The target was a cupin from Streptacidiphilus.

Target sequence: MHELPLVAATQLQQARSSSHGRASRLLLHMNMLRTSLIALTKGSVLDEHEAPHAGTLQVLEGKIRLSAESGATLELAAGELAEVPQERHDLLAISDAVVLLTTVTGVSGPEF

Starting minibinder sequence: SIYDIQQQLHILMSSKEIEEARAVLNRASRPDSEELIEEKVNYLNELYVEFVGEPLTEEQREEAREYFRRKAAQ

Structure prediction before any mutation:
């Protein structure tokens, strides 16, 4: 069990101290299902080079913008939920933000 | 599994961070020694702590060792 407001506050503080402007924590891992909390400082970007099989993005705090490779954009604020795009996309923190990302992993996936 | 580890890291790392990690994890000696394999496993653990927020379990470390051994044999 995780207390999301507490985890969010902790991760946001770590994001402010990070050279990346971002701090993530895996909260739940159940077979192929993963839920991570991602804190981002205003202006930070997490670019995605490969879309997950399936996922949801929920904004817990602040505001973010999803920008797909096709040019589509979607802004989400606290309390809003969307599907993770099935194409490459960027996540931009419009303000200091905290999001909850739930994804399904495959039996194979990206390698280093 | 090692694929779960890598997928989770790819989800939480930027493209630049992934490229930097790829350069480290794909370095080779001929043939890769067990020392180099362990260095790669330790580096992967450092990424997991930094970006995922927890260390690899011993089971995950052993899965990573087997993965890097297989990759070195290719």
């Amino acid at each position: 069990m995780h207390e999301l407001p507490l985890v969010a506050a902790t991760q946001l503080q770590q994001a402010r101290s990070s050279s990346h402007g971002r701090a993530s924590r895996l909260l739940l891992h159940m077979n192929m299902l993963r839920t991570s909390l991602i804190a981002l400082t205003k202006g930070s970007v997490l670019d995605e080079h490969e879309a997950p099989h399936a996922g949801t993005l929920q904004v817990l705090e602040g505001k973010i913008r999803l920008s797909a490779e096709s040019g589509a954009t979607l802004e989400l604020a606290a309390g809003e939920l969307a599907e993770v795009p099935q194409e490459r996309h960027d996540l931009l923190a419009i303000s200091d933000a905290v999001v909850l990302l739930t994804t399904v992993t495959g039996v194979s996936g990206p390698e280093f | 599994s090692i694929y779960d580890i890598q997928q989770q890291l790819h989800i939480l790392m930027s493209s630049k961070e992934i490229e930097e990690a790829r350069a480290v994890l794909n370095r080779a000696s001929r043939p890769d020694s067990e020392e180099l394999i362990e260095e790669k496993v330790n580096y992967l653990n450092e990424l997991y702590v930094e970006f995922v927020g927890e260390p690899l379990t011993e089971e995950q470390r052993e899965e990573a060792r087997e993965y890097f051994r297989r990759k070195a044999a290719q």

All structures and effects on binding here were computed rather than measured, and may be mistaken.

The first step changed binder histidine 10 to serine and serine 15 to glutamate, and predicted affinity fell. His10 had rested against target Pro110, Glu111 and Phe112, whereas the smaller serine reached only Pro110. Glu15 traded hydrogen bonds with target Asp47 for a salt bridge to target Arg88. A looser hold on the target's C-terminal tail may have outweighed that bridge. The starting design remained the baseline.

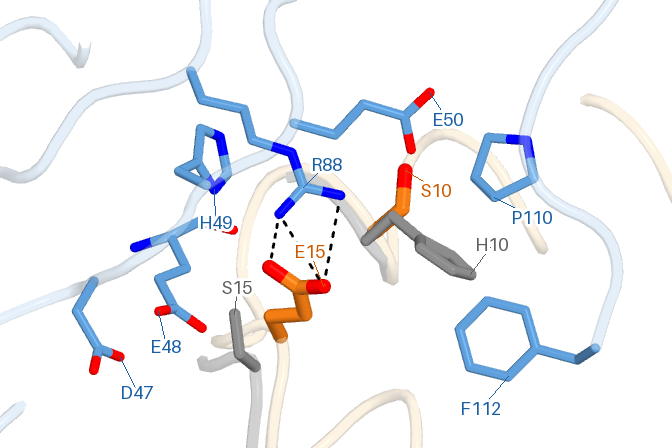
Histidine 10 to serine and serine 15 to glutamate, with old side chains gray, new ones orange and target residues blue, including Asp47, Arg88, Pro110 and Phe112. These views use one predicted model apiece and draw its polar contacts as dashes; the discussion ignores those that don't recur across predictions.

Leucine 12 to tryptophan, serine 14 to phenylalanine and glutamate 50 to threonine together came out far behind in the prediction and were dropped. The variant could not be placed reliably on the target. Binder Leu12 had sat against target strand residues Ser24, Ser36 and Ile38, where tryptophan may have been too bulky, although either of the other edits could have contributed.

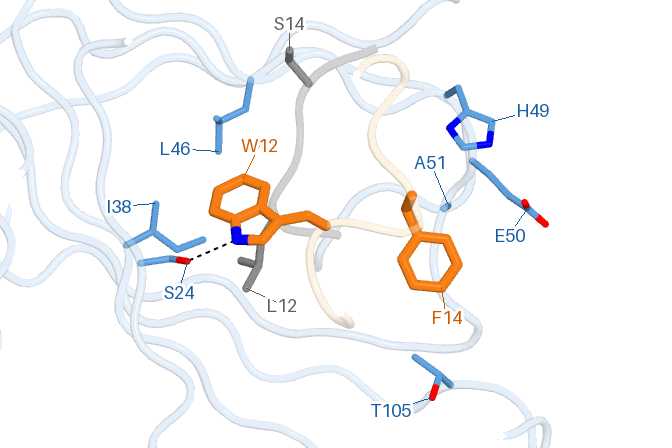
Leucine 12 to tryptophan and serine 14 to phenylalanine, with target Ser24, Ile38, Leu46 and His49.

With glutamine 7 to glutamate and arginine 22 to lysine, predicted affinity was essentially unchanged, and the baseline stood. The binder gave up hydrogen bonds to the backbone of target Gly106 and Glu111, but Glu7 still lay against target Thr105 and Pro110, and Lys22 against target Phe112. Those hydrogen bonds seemed dispensable in this setting.

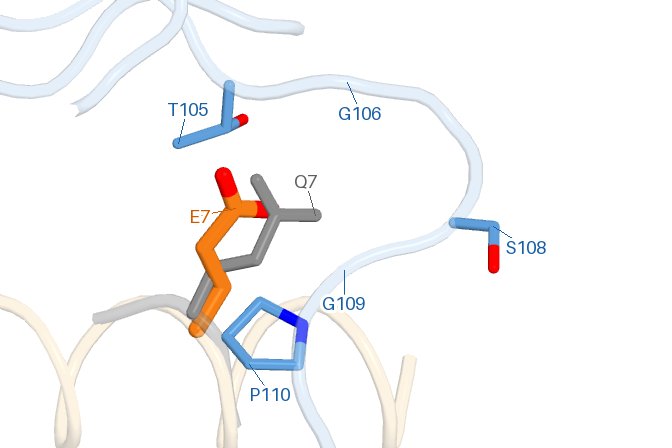
Glutamine 7 to glutamate, with target Thr105, Gly106, Gly109 and Pro110.

The next step, methionine 13 to glutamate with phenylalanine 51 to glutamine, was predicted to diminish binding sharply. Binder Met13 had touched target Phe112, and binder Phe51 had leaned on target His20. Both edits put polar groups where nonpolar side chains had met rings, a plausible cost, but no dependable complex emerged to show which mattered. Neither was kept.

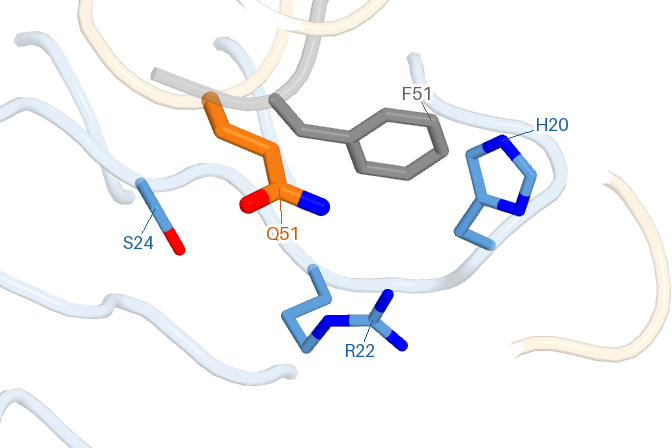
Phenylalanine 51 to glutamine, overlaid on the earlier design's pose, with target His20, Arg22 and Ser24.

Glutamine 6 to methionine, glutamine 7 to phenylalanine and histidine 10 to tyrosine made the modelled interaction weaker and were discarded. The new rings found partners, Phe7 reaching target Leu26 and Arg34, and Tyr10 reaching target His49. However, the glutamines' hydrogen bonds to the backbone of target Phe112 and Gly106 disappeared, and binder Gln8 and Ile11 lost contacts with the target's strands. The added bulk apparently rearranged the first helix's contacts at a net cost.

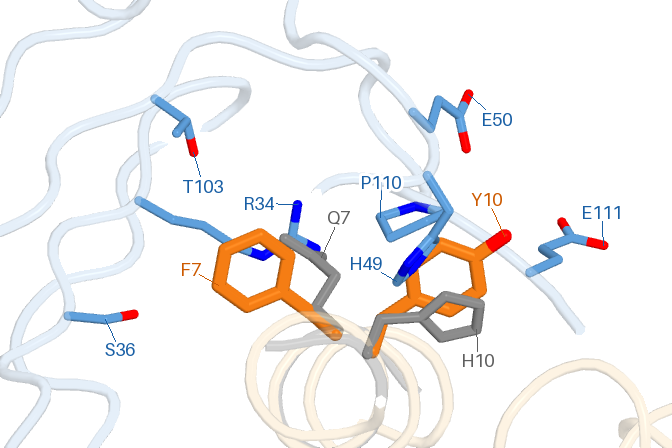
Glutamine 7 to phenylalanine and histidine 10 to tyrosine, with the old binder overlaid on the new pose beside target Arg34, His49 and Pro110.

Glutamine 8 to glycine, serine 15 to glutamate and asparagine 26 to arginine came out ahead in the prediction, and all three entered the baseline. Arg26 kept the hydrogen bond to the backbone of target Phe112 and also laid its longer side chain against that residue. Glu15 bridged to target Arg88 and retained a backbone hydrogen bond to target Asp47, despite their like charges. Gly8 surrendered the hydrogen bond to target Ser36 and most of the contact with target Arg34. The new packing and salt bridge may have paid for this, but no edit was isolated, and Glu15 had also appeared in the unfavorable first step.

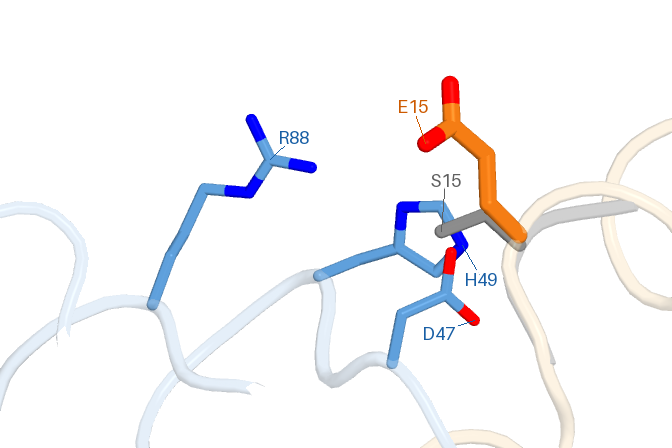
Serine 15 to glutamate, with target Asp47, His49 and Arg88.

After methionine 13 to arginine and glutamate 17 to glycine, the modelled interface deteriorated badly, leaving no trustworthy placement and no change of baseline. Binder Glu17 had formed a salt bridge with target Arg22 and a hydrogen bond with target His20. Glycine could supply neither and may have loosened the second helix, while position 13 again received a charge in place of a nonpolar side chain.

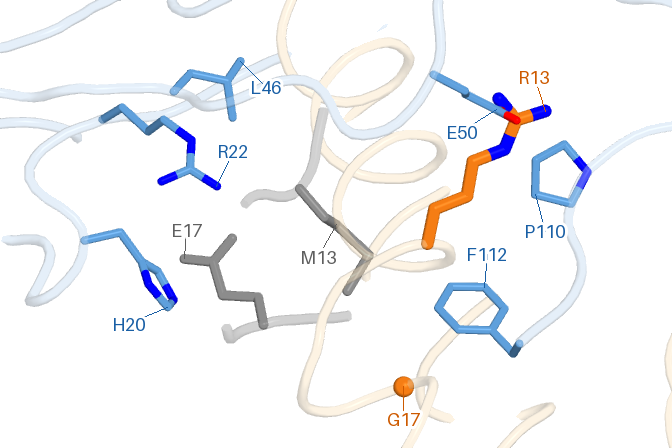
Methionine 13 to arginine and glutamate 17 to glycine, overlaid on the earlier design's pose, with target His20, Arg22 and Phe112.

A single edit, aspartate 32 to asparagine, was predicted to boost binding and was carried forward. This binder loop position had no persistent contact with the target before or after losing its charge, so its own contacts did not explain the gain. Elsewhere, binder Asp4 and Ile11 settled against target Thr105 and Thr103, and binder Phe51 gained a backbone hydrogen bond to target Ser24. Ile11 left target Pro52, and binder Glu50 lost its hydrogen bond to target His20.

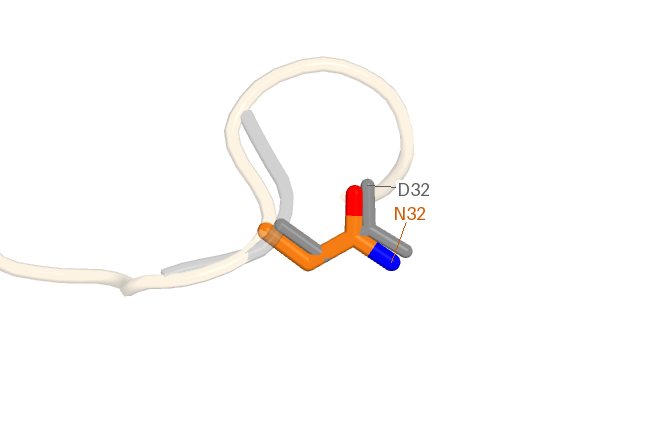
Aspartate 32 to asparagine, with no target residue near enough to be drawn.

Arginine 22 to tyrosine and glutamine 60 to glutamate followed, and predicted affinity rose, making this the new baseline. Binder Gln60 had only grazed target His29, whereas Glu60 formed a salt bridge with target Arg34. Tyr22 stayed against target Phe112 without arginine's hydrogen bond to the backbone of target Glu111. Binder Ile2 also joined the packing around Phe112 as binder His10 left it. The charge pair, the meeting of aromatic rings, or both could have supplied the gain.

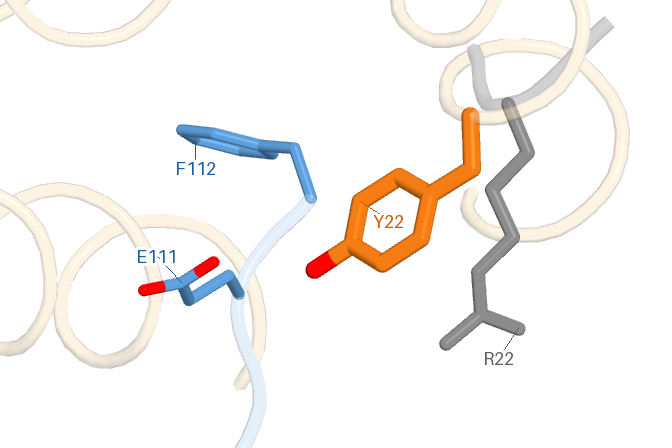
Binder arginine 22 to tyrosine, with target Glu111 and Phe112.

When leucine 12 to asparagine, valine 52 to glutamate and glutamate 60 to threonine were combined, the modelled interaction got much weaker, and the baseline was retained. No reliable arrangement was found. The edits made polar the side chains that had covered target Ile38 and Leu26, and removed a charged partner of target Arg34, so several causes were plausible.

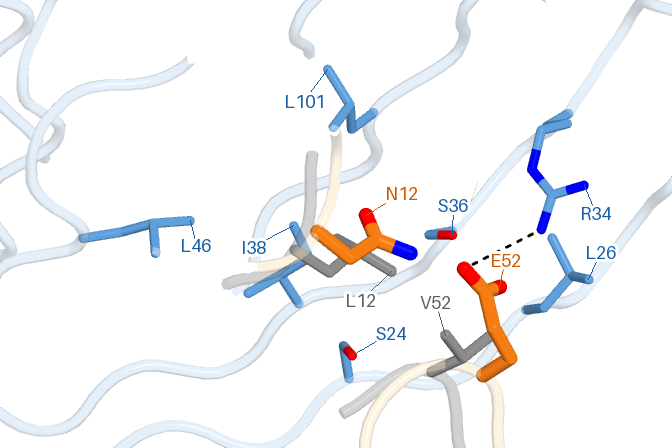
Leucine 12 to asparagine and valine 52 to glutamate, with target Ser24, Leu26, Ser36 and Ile38.

Histidine 10 to glutamine with glutamate 15 to asparagine came out about level in the prediction and was not adopted. Gln10 lost histidine's contact with target His49, but Asn15 touched that residue and hydrogen-bonded to its backbone and to target Asp47. These contacts, with relief from the like charge of Asp47, may have offset the missing salt bridge to target Arg88.

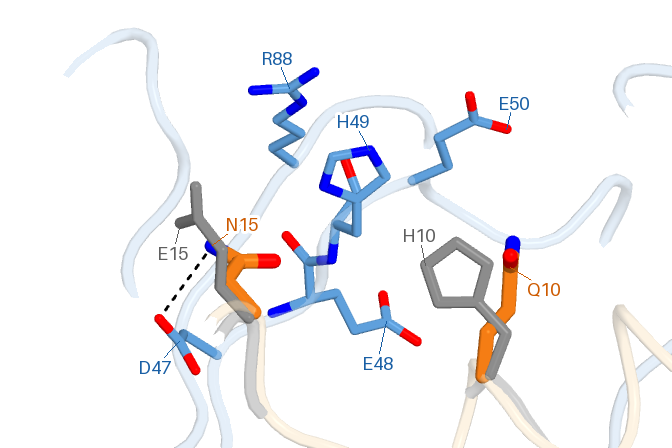
Glutamate 15 to asparagine and histidine 10 to glutamine, with target Asp47, His49, Glu50 and Arg88.

Leucine 9 to glutamate, tried alone, made predicted affinity fall steeply and was rejected. Binder Leu9 had been part of the nonpolar surface around target Phe112. The variant gave no credible complex, but a likely explanation was the cost of burying a carboxylate beside that ring or among the binder's own helices.

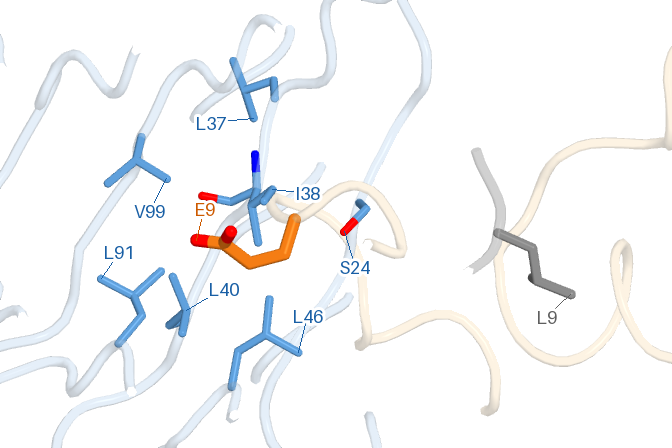
Leucine 9 to glutamate, overlaid on the earlier design's pose, with target Ser24, Ile38, Leu40 and Leu46.

The following step changed tyrosine 48 to arginine, and the modelled interface deteriorated. Binder Tyr48 had hydrogen-bonded to target Arg34, while Arg48 found no lasting partner, perhaps because the positive charges repelled each other. Binder Asp4 also lost its hydrogen bonds to target His29 and Thr105, and new contacts elsewhere on the first helix evidently did not compensate. Tyrosine stayed in the baseline.

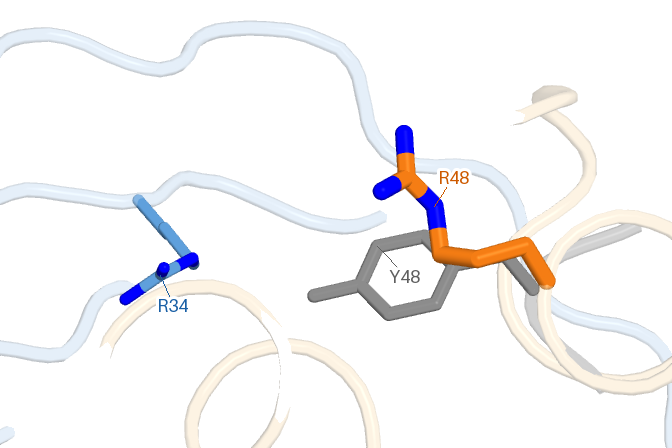
Tyrosine 48 to arginine, with target Arg34.

Pairing leucine 9 to glutamate with glutamate 15 to leucine was predicted to diminish binding greatly, so neither was kept. The binder again had no dependable position on the target. Leu15 could not have maintained the salt bridge to target Arg88, but Glu9 alone had already produced a large loss, leaving the effect of Leu15 unknown.

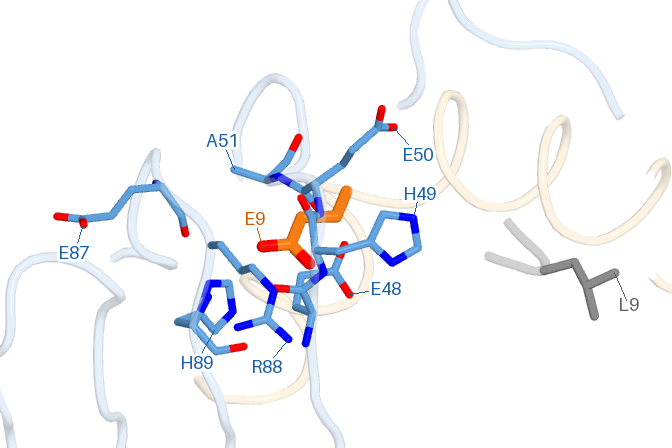
Leucine 9 to glutamate, overlaid on the earlier design's pose, with target Glu48, His49, Glu50 and Arg88.

Glutamine 6 to leucine and histidine 10 to phenylalanine came out behind in the prediction and were set aside. Binder Gln6 had spanned target Pro110, Glu111 and Phe112, and binder His10 had touched target His49. Both replacements touched only Phe112, which in turn lost its packing with binder Ile2 and Leu44 and its hydrogen bond with binder Arg26. The extra nonpolar groups seemed to compete with the ring's existing partners.

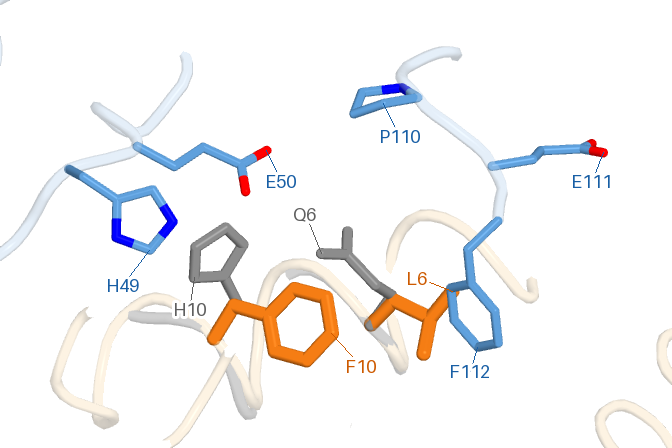
Glutamine 6 to leucine and histidine 10 to phenylalanine, with target His49, Pro110, Glu111 and Phe112.

With glutamine 6 to glycine, leucine 12 to alanine and glutamate 17 to arginine, the modelled interaction became far weaker, and the baseline held. No convincing complex was obtained. Gly6 and Ala12 removed side-chain surface that had met the target's tail and strands, while Arg17 reversed the charge that had paired with target Arg22. Any of these could have been costly.

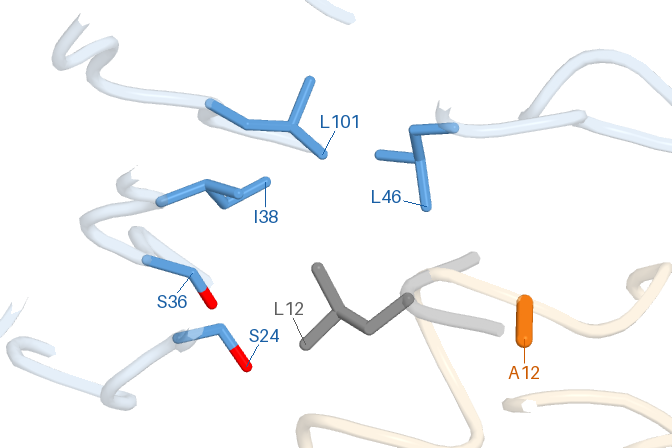
Leucine 12 to alanine, with target Ser24, Ser36, Ile38 and Leu101.

Another step combined glutamine 7 to tryptophan, isoleucine 11 to arginine and arginine 26 to lysine; predicted affinity fell, and none was retained. Trp7 spread over target Glu50, Thr105, Gly109 and Pro110, and Arg11 formed a salt bridge with target Glu48. Against that, hydrogen bonds to the backbone of target Gly106 and Phe112 were lost. Those losses, or placing a charged residue beside target Pro52 and Leu101, may have outweighed the broader contact.

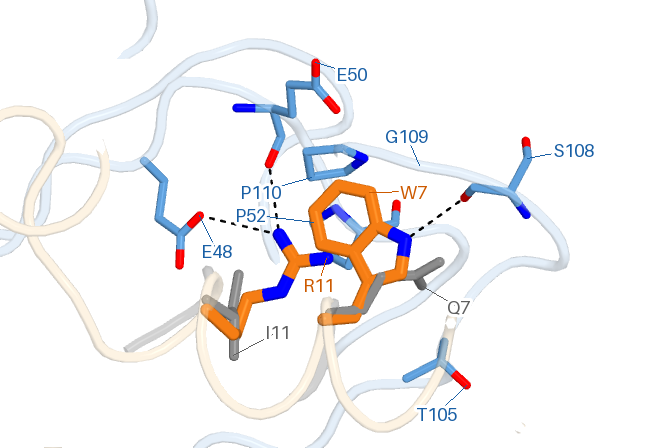
Isoleucine 11 to arginine and glutamine 7 to tryptophan, with target Glu48, Glu50, Pro52, Thr105 and Pro110.

Methionine 13 to phenylalanine, on its own, came out far behind in the prediction and was not kept. In this baseline, binder Met13 only brushed target Arg22, Leu46 and Asp47, and the variant could not be positioned with confidence, so contacts did not explain the loss. Since variants with glutamate or arginine here had also fared badly, methionine may have helped shape the loop between the first two helices.

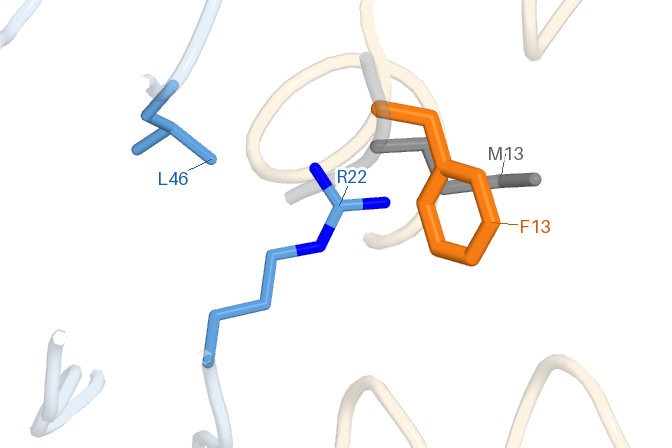
Methionine 13 to phenylalanine, with target Arg22 and Leu46.

The best design overall was the baseline reached at the ninth step, which came out far ahead of the start in the prediction and had a confidently modelled interface. It carried glutamine 8 to glycine, serine 15 to glutamate, arginine 22 to tyrosine, asparagine 26 to arginine, aspartate 32 to asparagine and glutamine 60 to glutamate.

Final sequence: SIYDIQQGLHILMSEKEIEEAYAVLRRASRPNSEELIEEKVNYLNELYVEFVGEPLTEEEREEAREYFRRKAAQ

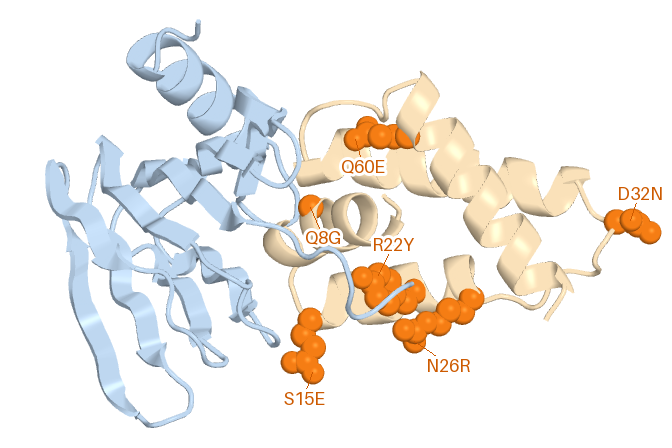
The whole final complex, with the target pale blue, the binder pale orange and side chains that differ from the start as orange spheres.

The predictions favored a binder that enclosed the target's terminal Phe112 while covering the nearby strands. Binder Ile2, Ile5, Leu9, Tyr22, Leu25, Leu44 and Tyr67 gave that ring nonpolar and aromatic surroundings, and binder Arg26 hydrogen-bonded to its backbone. Elsewhere the preference was for moderately sized nonpolar side chains: binder Leu12 on target Ser24, Ser36 and Ile38, Ile11 on target Pro52 and Leu101, and Val52 on target Leu26. Acidic groups met the target's arginines, with binder Asp4 and Glu60 at Arg34 and Glu17 at Arg22. Single edits supported Leu9 and Met13, the neutral Tyr48 beside target Arg34, and Asn32 away from the interface. Binder position 15 appeared to accept either glutamate or asparagine.

The predictions argued most directly against a negative charge at binder position 9, phenylalanine at 13 and arginine at 48. They also disfavored making Leu12 larger, smaller or polar, removing the acid at 17, and adding large aromatic groups at 7 or 10, although those edits were only tried alongside others.